# Designing a minibinder for a Solirubrobacter KTSC domain-containing protein

The binder covers a two-part surface on this KTSC domain-containing protein from Solirubrobacter: a helical patch rich in aromatic rings and alanines, and a more polar stretch of strands and loops.

Target sequence, possibly one domain of the protein: MTTSTTSTRELAHRRNDGLDIRLLWDAETDRVRVALHDAKTGEGFEVEVGPGERALDVFHHPFAYAAFRDAARKRSREYAGAA

Starting 94-residue minibinder: NNREEELREKVELLKAALEYLKYLIDNEYIIDAMGAIDLIEKIFDELKDAKEFREEIEKLRKEFRKLVEQFKKLKKKKEREKSESEEEEEEQQQ

Co-folded model of the target and the binder:
Amino acid sequence: MTTSTTSTRELAHRRNDGLDIRLLWDAETDRVRVALHDAKTGEGFEVEVGPGERALDVFHHPFAYAAFRDAARKRSREYAGAA
Amino acid sequence: NNREEELREKVELLKAALEYLKYLIDNEYIIDAMGAIDLIEKIFDELKDAKEFREEIEKLRKEFRKLVEQFKKLKKKKEREKSESEEEEEEQQQ
């Protein structure tokens, strides 16, 4: 897997309880995301920092924002299905 | 109707945060669990005047209280384990 070497920059990094959590900024797109890797399960996910959201809030609460995004996506599907 | 949808979104975020708090406690992710508790308390405060979802919010508050009790037990367990390690070192010197 090749990650960008020049366009993506790590703004913050924390490791605790087997979690590796990084705050990443893509300079070309000006997008910020939080990448999480869980060493206990070998799984991970990424959550973008959206409009009106603070990067540090997502960085400190990645699980909550990921769950919120899944819930919002589910509601959008229900809305389209009701039409 | 706009107001009701905004409140619904907050309730859905609260539900999602509670699910992940349970997961965080079960896996002993203490730092993230502390963060999740703070977020949940903030959301409950934002919902304290929301009469439209009062029954559902009360149910979620009860679930939250149970999870906080589980978290306190986890923290106490970690503190006891640390104290026991320190006691074992002292006993070996005697």

All structures here are computed, and each mutation's effect is inferred from the predicted interface rather than measured. The starting design, which has no reliable placement on the target, is the first lead. Residues belong to the binder unless marked as the target's.

## Y to T at position 29, D to F at 32

Neither Y29, in a loop, nor D32, in helix 2, has established contacts. Does replacing them help?

The variant ranks worse than the start. Its placement is also uncertain, so contacts cannot explain why.

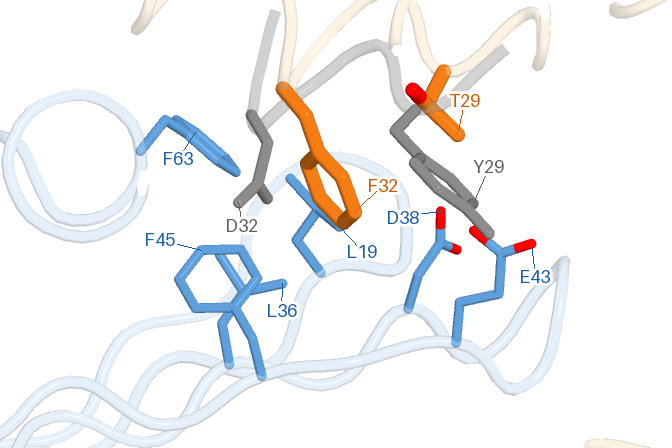
Y to T at 29 and D to F at 32 (old side chains gray, new orange), with the old binder laid onto the new pose near target L19, D38 and F63 (blue). Here and below, any dashes link polar atoms that lie close in one sampled model; the discussion ignores those that don't recur across predictions.

## E to K at position 12, Y to D at 23

What if helix 1 reverses one charge and trades a ring for an acid, both at positions without known partners?

The ranking hardly moves, and the binder still lacks a dependable pose.

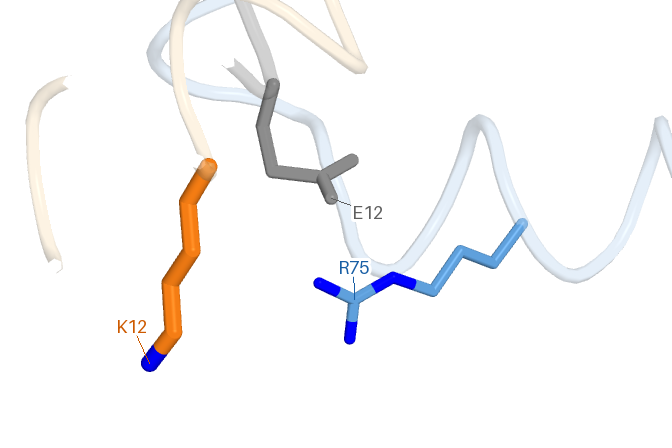
E to K at 12, with target R75.

## Y to H at position 23, I to T at 31

Do smaller, more polar residues do better than the still unplaced Y23 and I31?

Together they are expected to hurt, with no reliable structure to suggest why. The start remains the current lead.

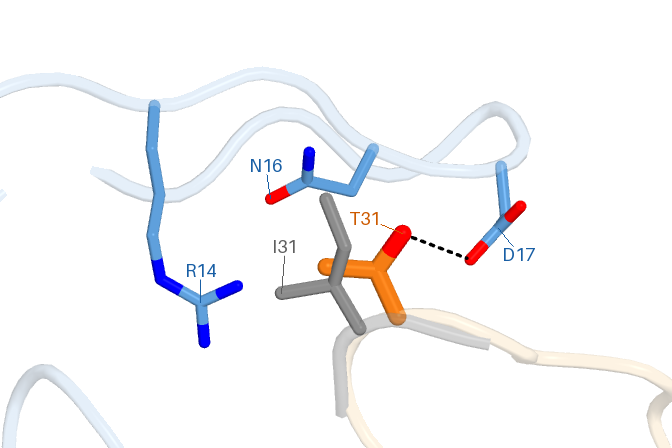
I to T at 31, with target R14, N16 and D17.

## G to S at position 35, A to S at 36

G35 and A36 of helix 2 have no known contacts. What do two serines do?

They are expected to enhance affinity, and this variant becomes the current lead. A credible pose emerges, with S35 grazing target H60 and H61 and S36 making no lasting contact. Replacing flexible glycine may steady the helix, though neither mutation is tested alone.

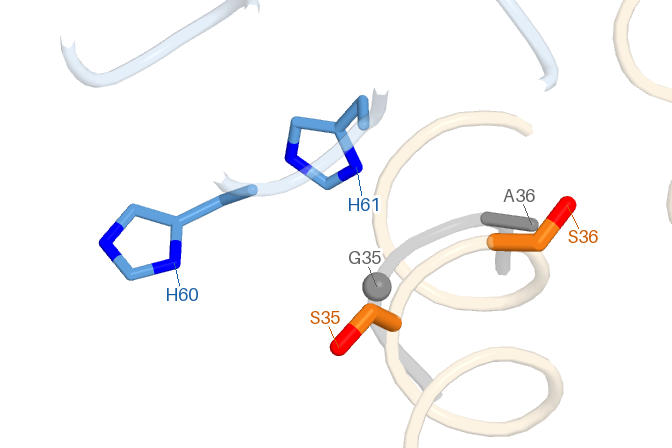
G to S at 35 and A to S at 36, with target H60 and H61.

## Y to E at position 23, L to K at 24

Y23 and L24 rest against target F63, and Y23 hydrogen-bonds to target D38. Can charged residues stand in?

Predicted affinity falls sharply and the pose becomes unreliable. Charged groups probably make poor cover for the target's nonpolar ring.

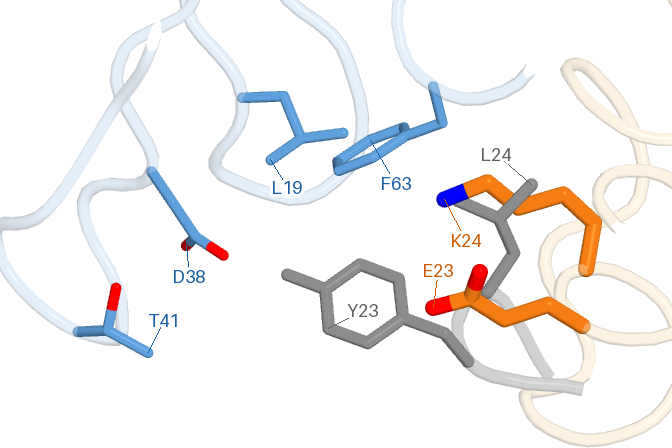
Y to E at 23 and L to K at 24, with target D38 and F63.

## N to K at position 27, Y to F at 29

N27 makes a backbone hydrogen bond with target K40, while Y29 lies against target D17, L19, D38 and K40 and hydrogen-bonds to that D38. How do lysine and phenylalanine compare?

They rank far worse, leaving no trustworthy pose. Phenylalanine lacks tyrosine's hydrogen-bonding hydroxyl, a plausible cause, although lysine could contribute.

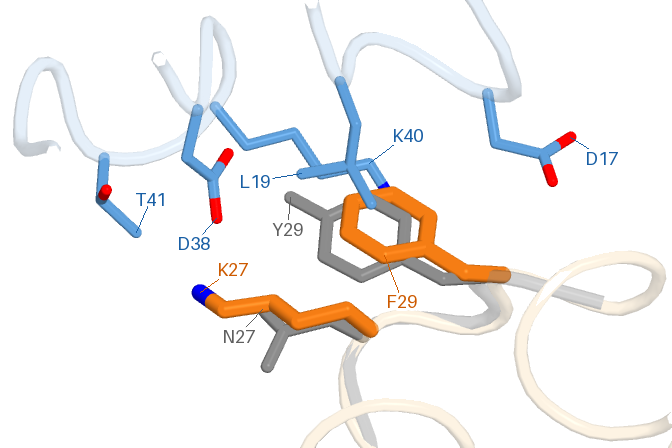
N to K at 27 and Y to F at 29, laid onto the earlier pose near target D38 and K40.

## A to I at position 17, I to Q at 31

A17 brushes target A64, and I31 leans on target N16 with a backbone hydrogen bond to target D17. What follows from changing both?

Expected affinity is about the same, so neither mutation is kept. I17 sits more snugly against target A64, and Q31 preserves both contacts, as a backbone bond needs no particular side chain.

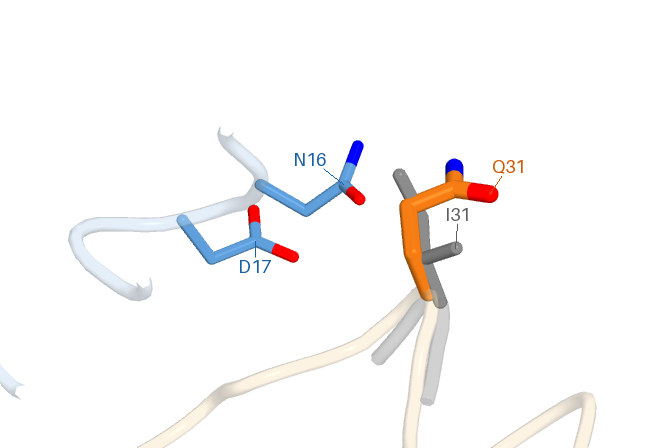
I to Q at 31, with target N16 and D17.

## E to N at position 12, Q to N at 93

E12 skims target F68, A71 and R75, whereas Q93 in helix 3 has no regular partner. Does asparagine suit these positions?

The pair is expected to help and is carried forward. N12 settles against target F68, while L13 gains contact with target Y65 and Y20 with target A64. N93 remains unengaged, so the shorter, neutral residue at 12 may be letting helix 1 sit closer, though its effect is not isolated.

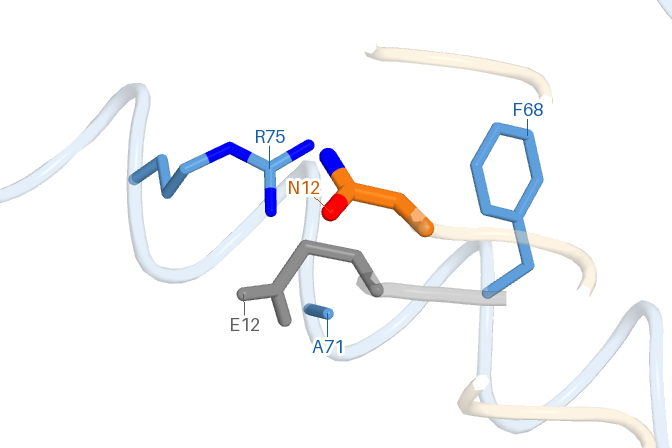
E to N at 12, with target F68, A71 and R75.

## E to W at position 9, L to F at 13

E9 just reaches target F68, and L13 nestles against target Y65 and F68. What about adding rings here?

This is expected to reduce affinity greatly, and the placement turns uncertain. The larger side chains may crowd the target's own rings.

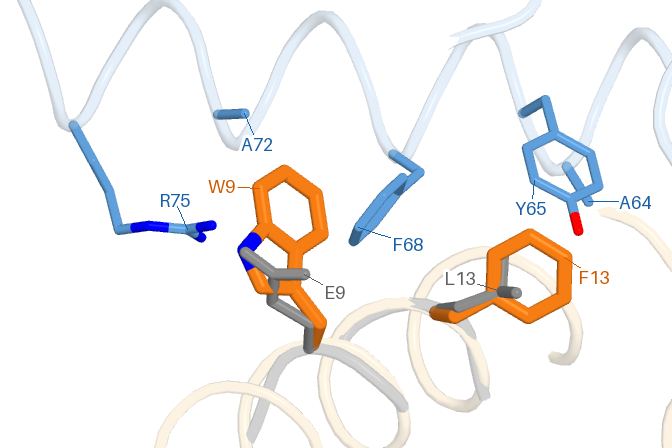
E to W at 9 and L to F at 13, laid onto the earlier pose near target Y65 and F68.

## E to K at position 9, I to L at 31

With E9 grazing target F68 and I31 against target N16, how do a charge reversal and an isomer swap fare?

The variant ranks far worse, with no dependable pose to explain it. Since glutamine is tolerated at 31, suspicion leans toward K9, but leucine's shape could also matter.

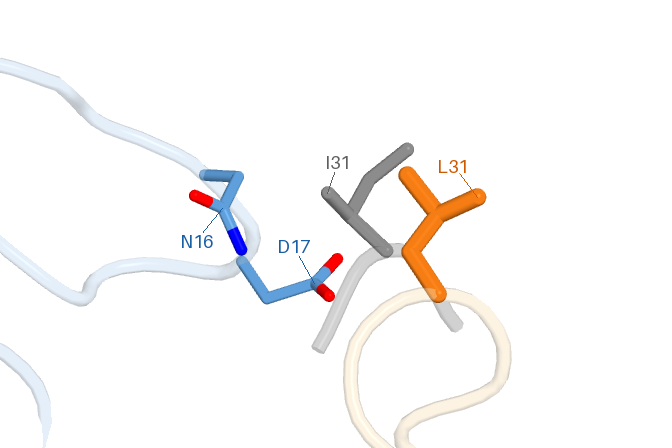
I to L at 31, with target N16 and D17.

## A to M at position 17, Y to V at 29

A17 lightly touches target A64, while Y29 meets target D17, L19 and K40 and hydrogen-bonds to target D38. Can methionine and valine serve?

They are expected to hurt badly, and no clear pose remains. Valine offers neither a ring nor a side-chain hydrogen bond, making it the likelier cause.

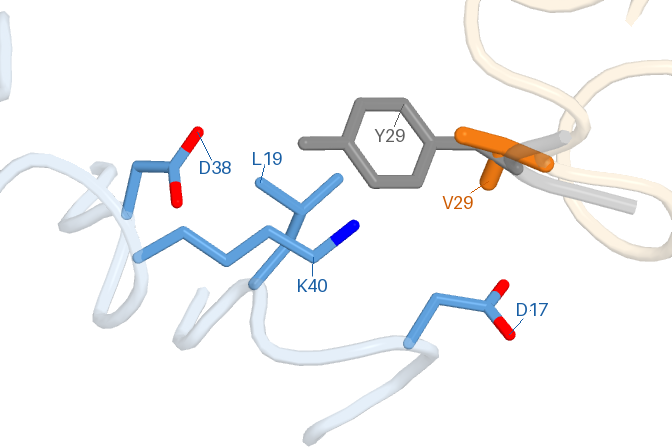
Y to V at 29, laid onto the earlier pose near target L19, D38 and K40.

## L to A at position 24, L to E at 39

L24 covers target F63, and L39 rests on target H61. What if one shrinks and the other takes a charge?

A large loss of affinity is predicted, and the pose becomes doubtful. Both mutations probably strip nonpolar cover from the target's rings.

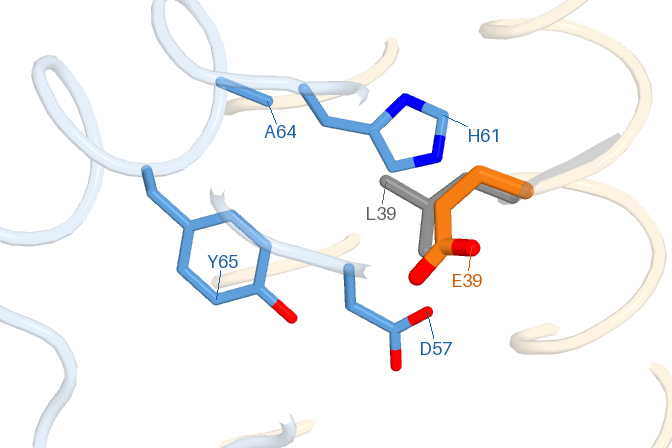
L to E at 39, laid onto the earlier pose near target D57, H61 and Y65.

## Y to A at position 20, L to F at 39

Y20 spans target F63, A64 and A67, and L39 meets target H61. What comes of removing one ring and adding another?

This variant ranks far better and becomes the current lead. A20 still touches target F63 and A64, F39 reaches both target H61 and Y65, and D32 gains a hydrogen bond to target N16. Alanine may allow a closer approach while phenylalanine fills space beside the target's rings, but their contributions cannot be separated.

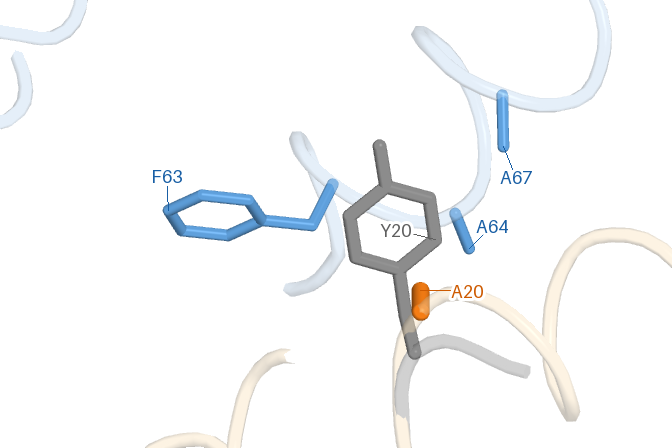
Y to A at 20, with target F63, A64 and A67.

## A to F at position 20, F to Y at 39

A20 sits on target F63 and A64, and F39 on target H61 and Y65. Does enlarging both help?

It is expected to hurt greatly, despite added contacts. F20 reaches target A67, while Y39 touches target D57 and hydrogen-bonds to target Y65. However, D32 loses its bond to target N16 and lies near the similarly negative target D17, suggesting that the bulk shifts the binder unfavorably.

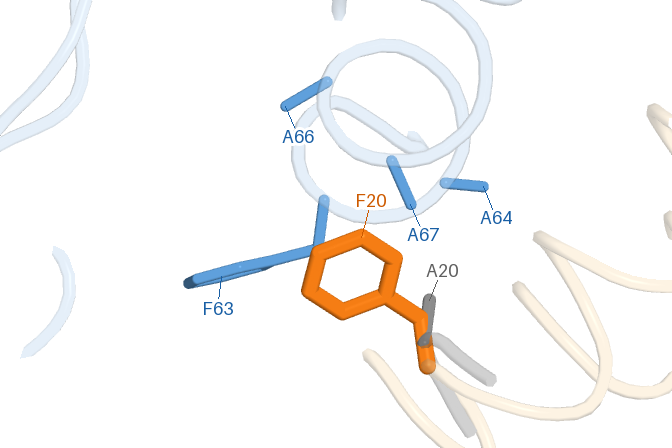
A to F at 20, with target F63, A64 and A67.

## E to M at position 19, E to K at 28

E19 only brushes target A67, as E28 does target D17 and K40. Do these acids matter?

Apparently little: the ranking holds and the current lead stays. M19 has no persistent contact and K28 keeps the same faint ones, as befits peripheral positions.

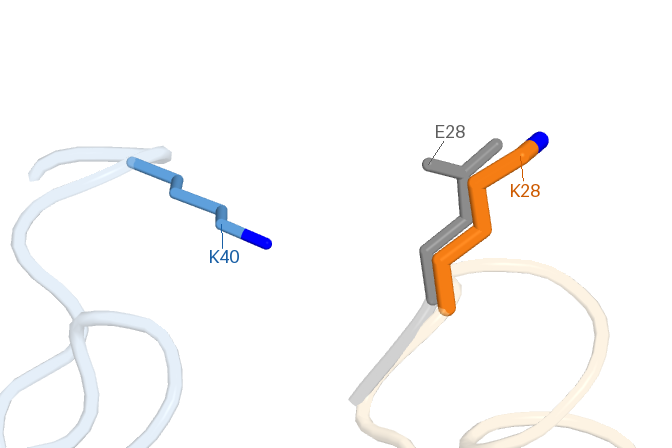
E to K at 28, with target K40.

## I to V at position 30, I to N at 31

Both isoleucines make backbone hydrogen bonds with target D17, and I31 also touches target N16. Are their side chains replaceable?

Predicted affinity barely changes, and the mutations are not kept. Those contacts persist, and a new hydrogen bond from N31 to target D17 perhaps offsets the one D32 loses with target N16.

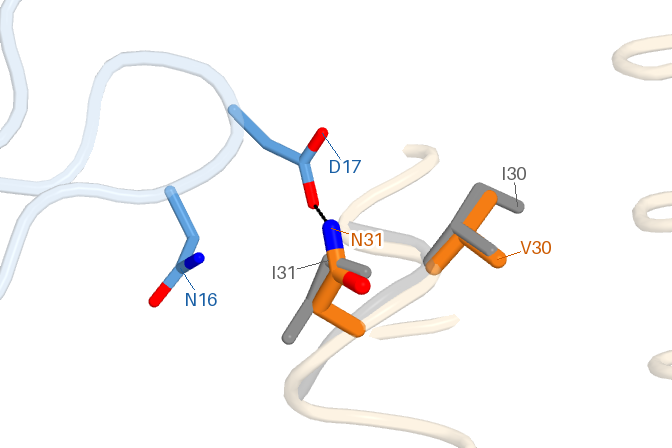
I to V at 30 and I to N at 31, with target N16 and D17.

## A to M at position 17, Y to H at 29

A17 skims target A64, while Y29 lies against target L19 and K40 and hydrogen-bonds to target D38. How does methionine fare alongside histidine?

The variant ranks about level with the current lead, which stays. M17 presses on target A64, and H29 keeps tyrosine's partners while adding a bond to the backbone of target D17. Other contacts shift: Y23 bonds to target D38 and T41, but F39 leaves target Y65. Unlike phenylalanine or valine, histidine offers a hydrogen-bonding ring, which probably explains its acceptance.

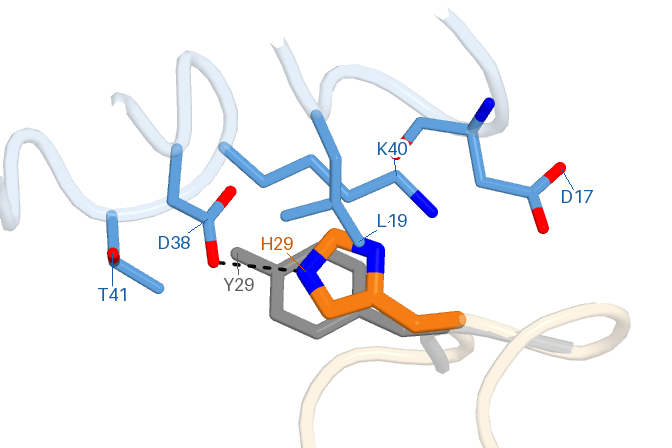
Y to H at 29, with target D17, L19, D38 and K40.

## E to F at position 28, D to E at 32

E28 grazes target D17 and K40, and D32 has a salt bridge to target R14 and a hydrogen bond to target N16. What do a ring and a longer acid bring?

They are expected neither to help nor to hurt, and are dropped. F28 finds no steady partner. E32 keeps both interactions, reaches target L19 and adds a backbone bond with target D17, whose like charge may cancel the gain.

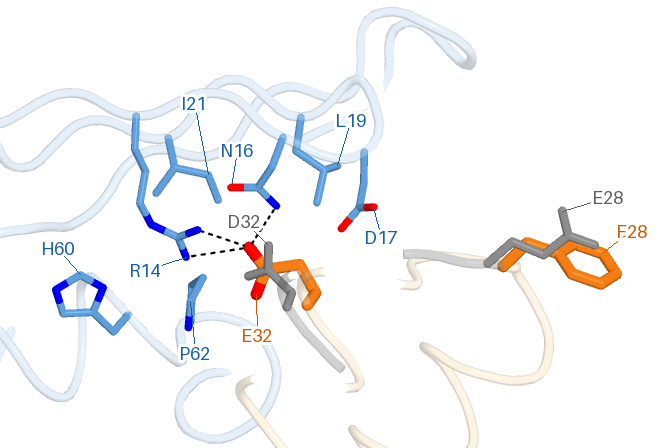
E to F at 28 and D to E at 32, with target R14, N16 and D17.

## D to N at position 26, N to K at 27

D26 has no lasting contact, and N27 shares a backbone hydrogen bond with target K40. Does a more positive helix end make a difference?

The ranking is essentially unchanged, so the current lead stands. K27 loses the bond and merely brushes target K40 and T41. This tolerance suggests that F29 caused the earlier setback involving K27, although the surrounding sequences differ.

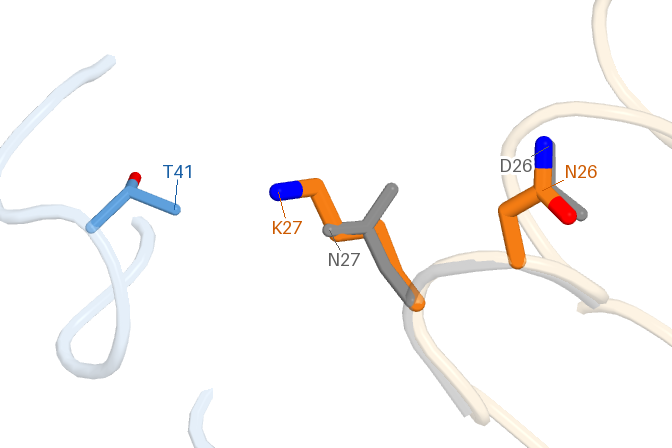
D to N at 26 and N to K at 27, with target T41.

## What does this target want from a binder?

The best design comes from Y to A at position 20 and L to F at 39, and also carries S35, S36, N12 and N93. It ranks far better than the start, with a confidently predicted interface.

Final sequence: NNREEELREKVNLLKAALEALKYLIDNEYIIDAMSSIDFIEKIFDELKDAKEFREEIEKLRKEFRKLVEQFKKLKKKKEREKSESEEEEEEQNQ

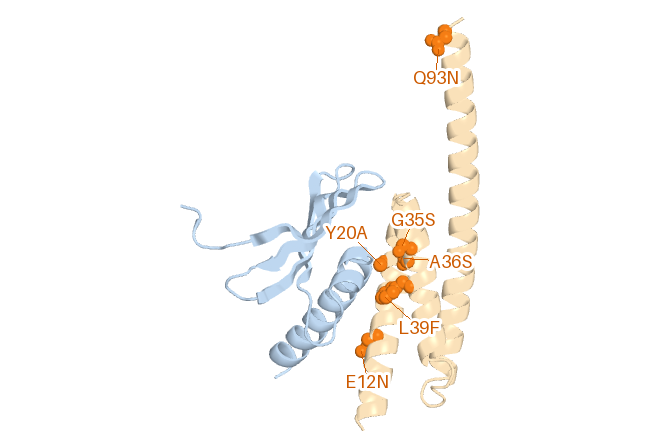
The final complex, with the target pale blue, the binder pale orange and side chains that differ from the start as orange spheres.

Over the target's helical patch, the predictions favor close, mostly nonpolar packing. N12, L13 and A16 meet target F68, a small A20 joins Y23 and L24 around target F63, and aromatic F39 covers target H61 and Y65.

On the polar side, they favor a hydrogen-bonding ring at 29, tyrosine or histidine, facing target D38, and an acid at 32 facing target R14. Positions 30 and 31 make backbone bonds with target D17 and accept some substitutions, as do the peripheral positions 19 and 26 to 28.

Because the mutations come in pairs, individual blame is tentative. Still, the predictions argue against charges at 23, 24 and 39, bulky rings at 13 and 20, tryptophan or lysine at 9, and a residue at 29 that cannot hydrogen-bond to target D38.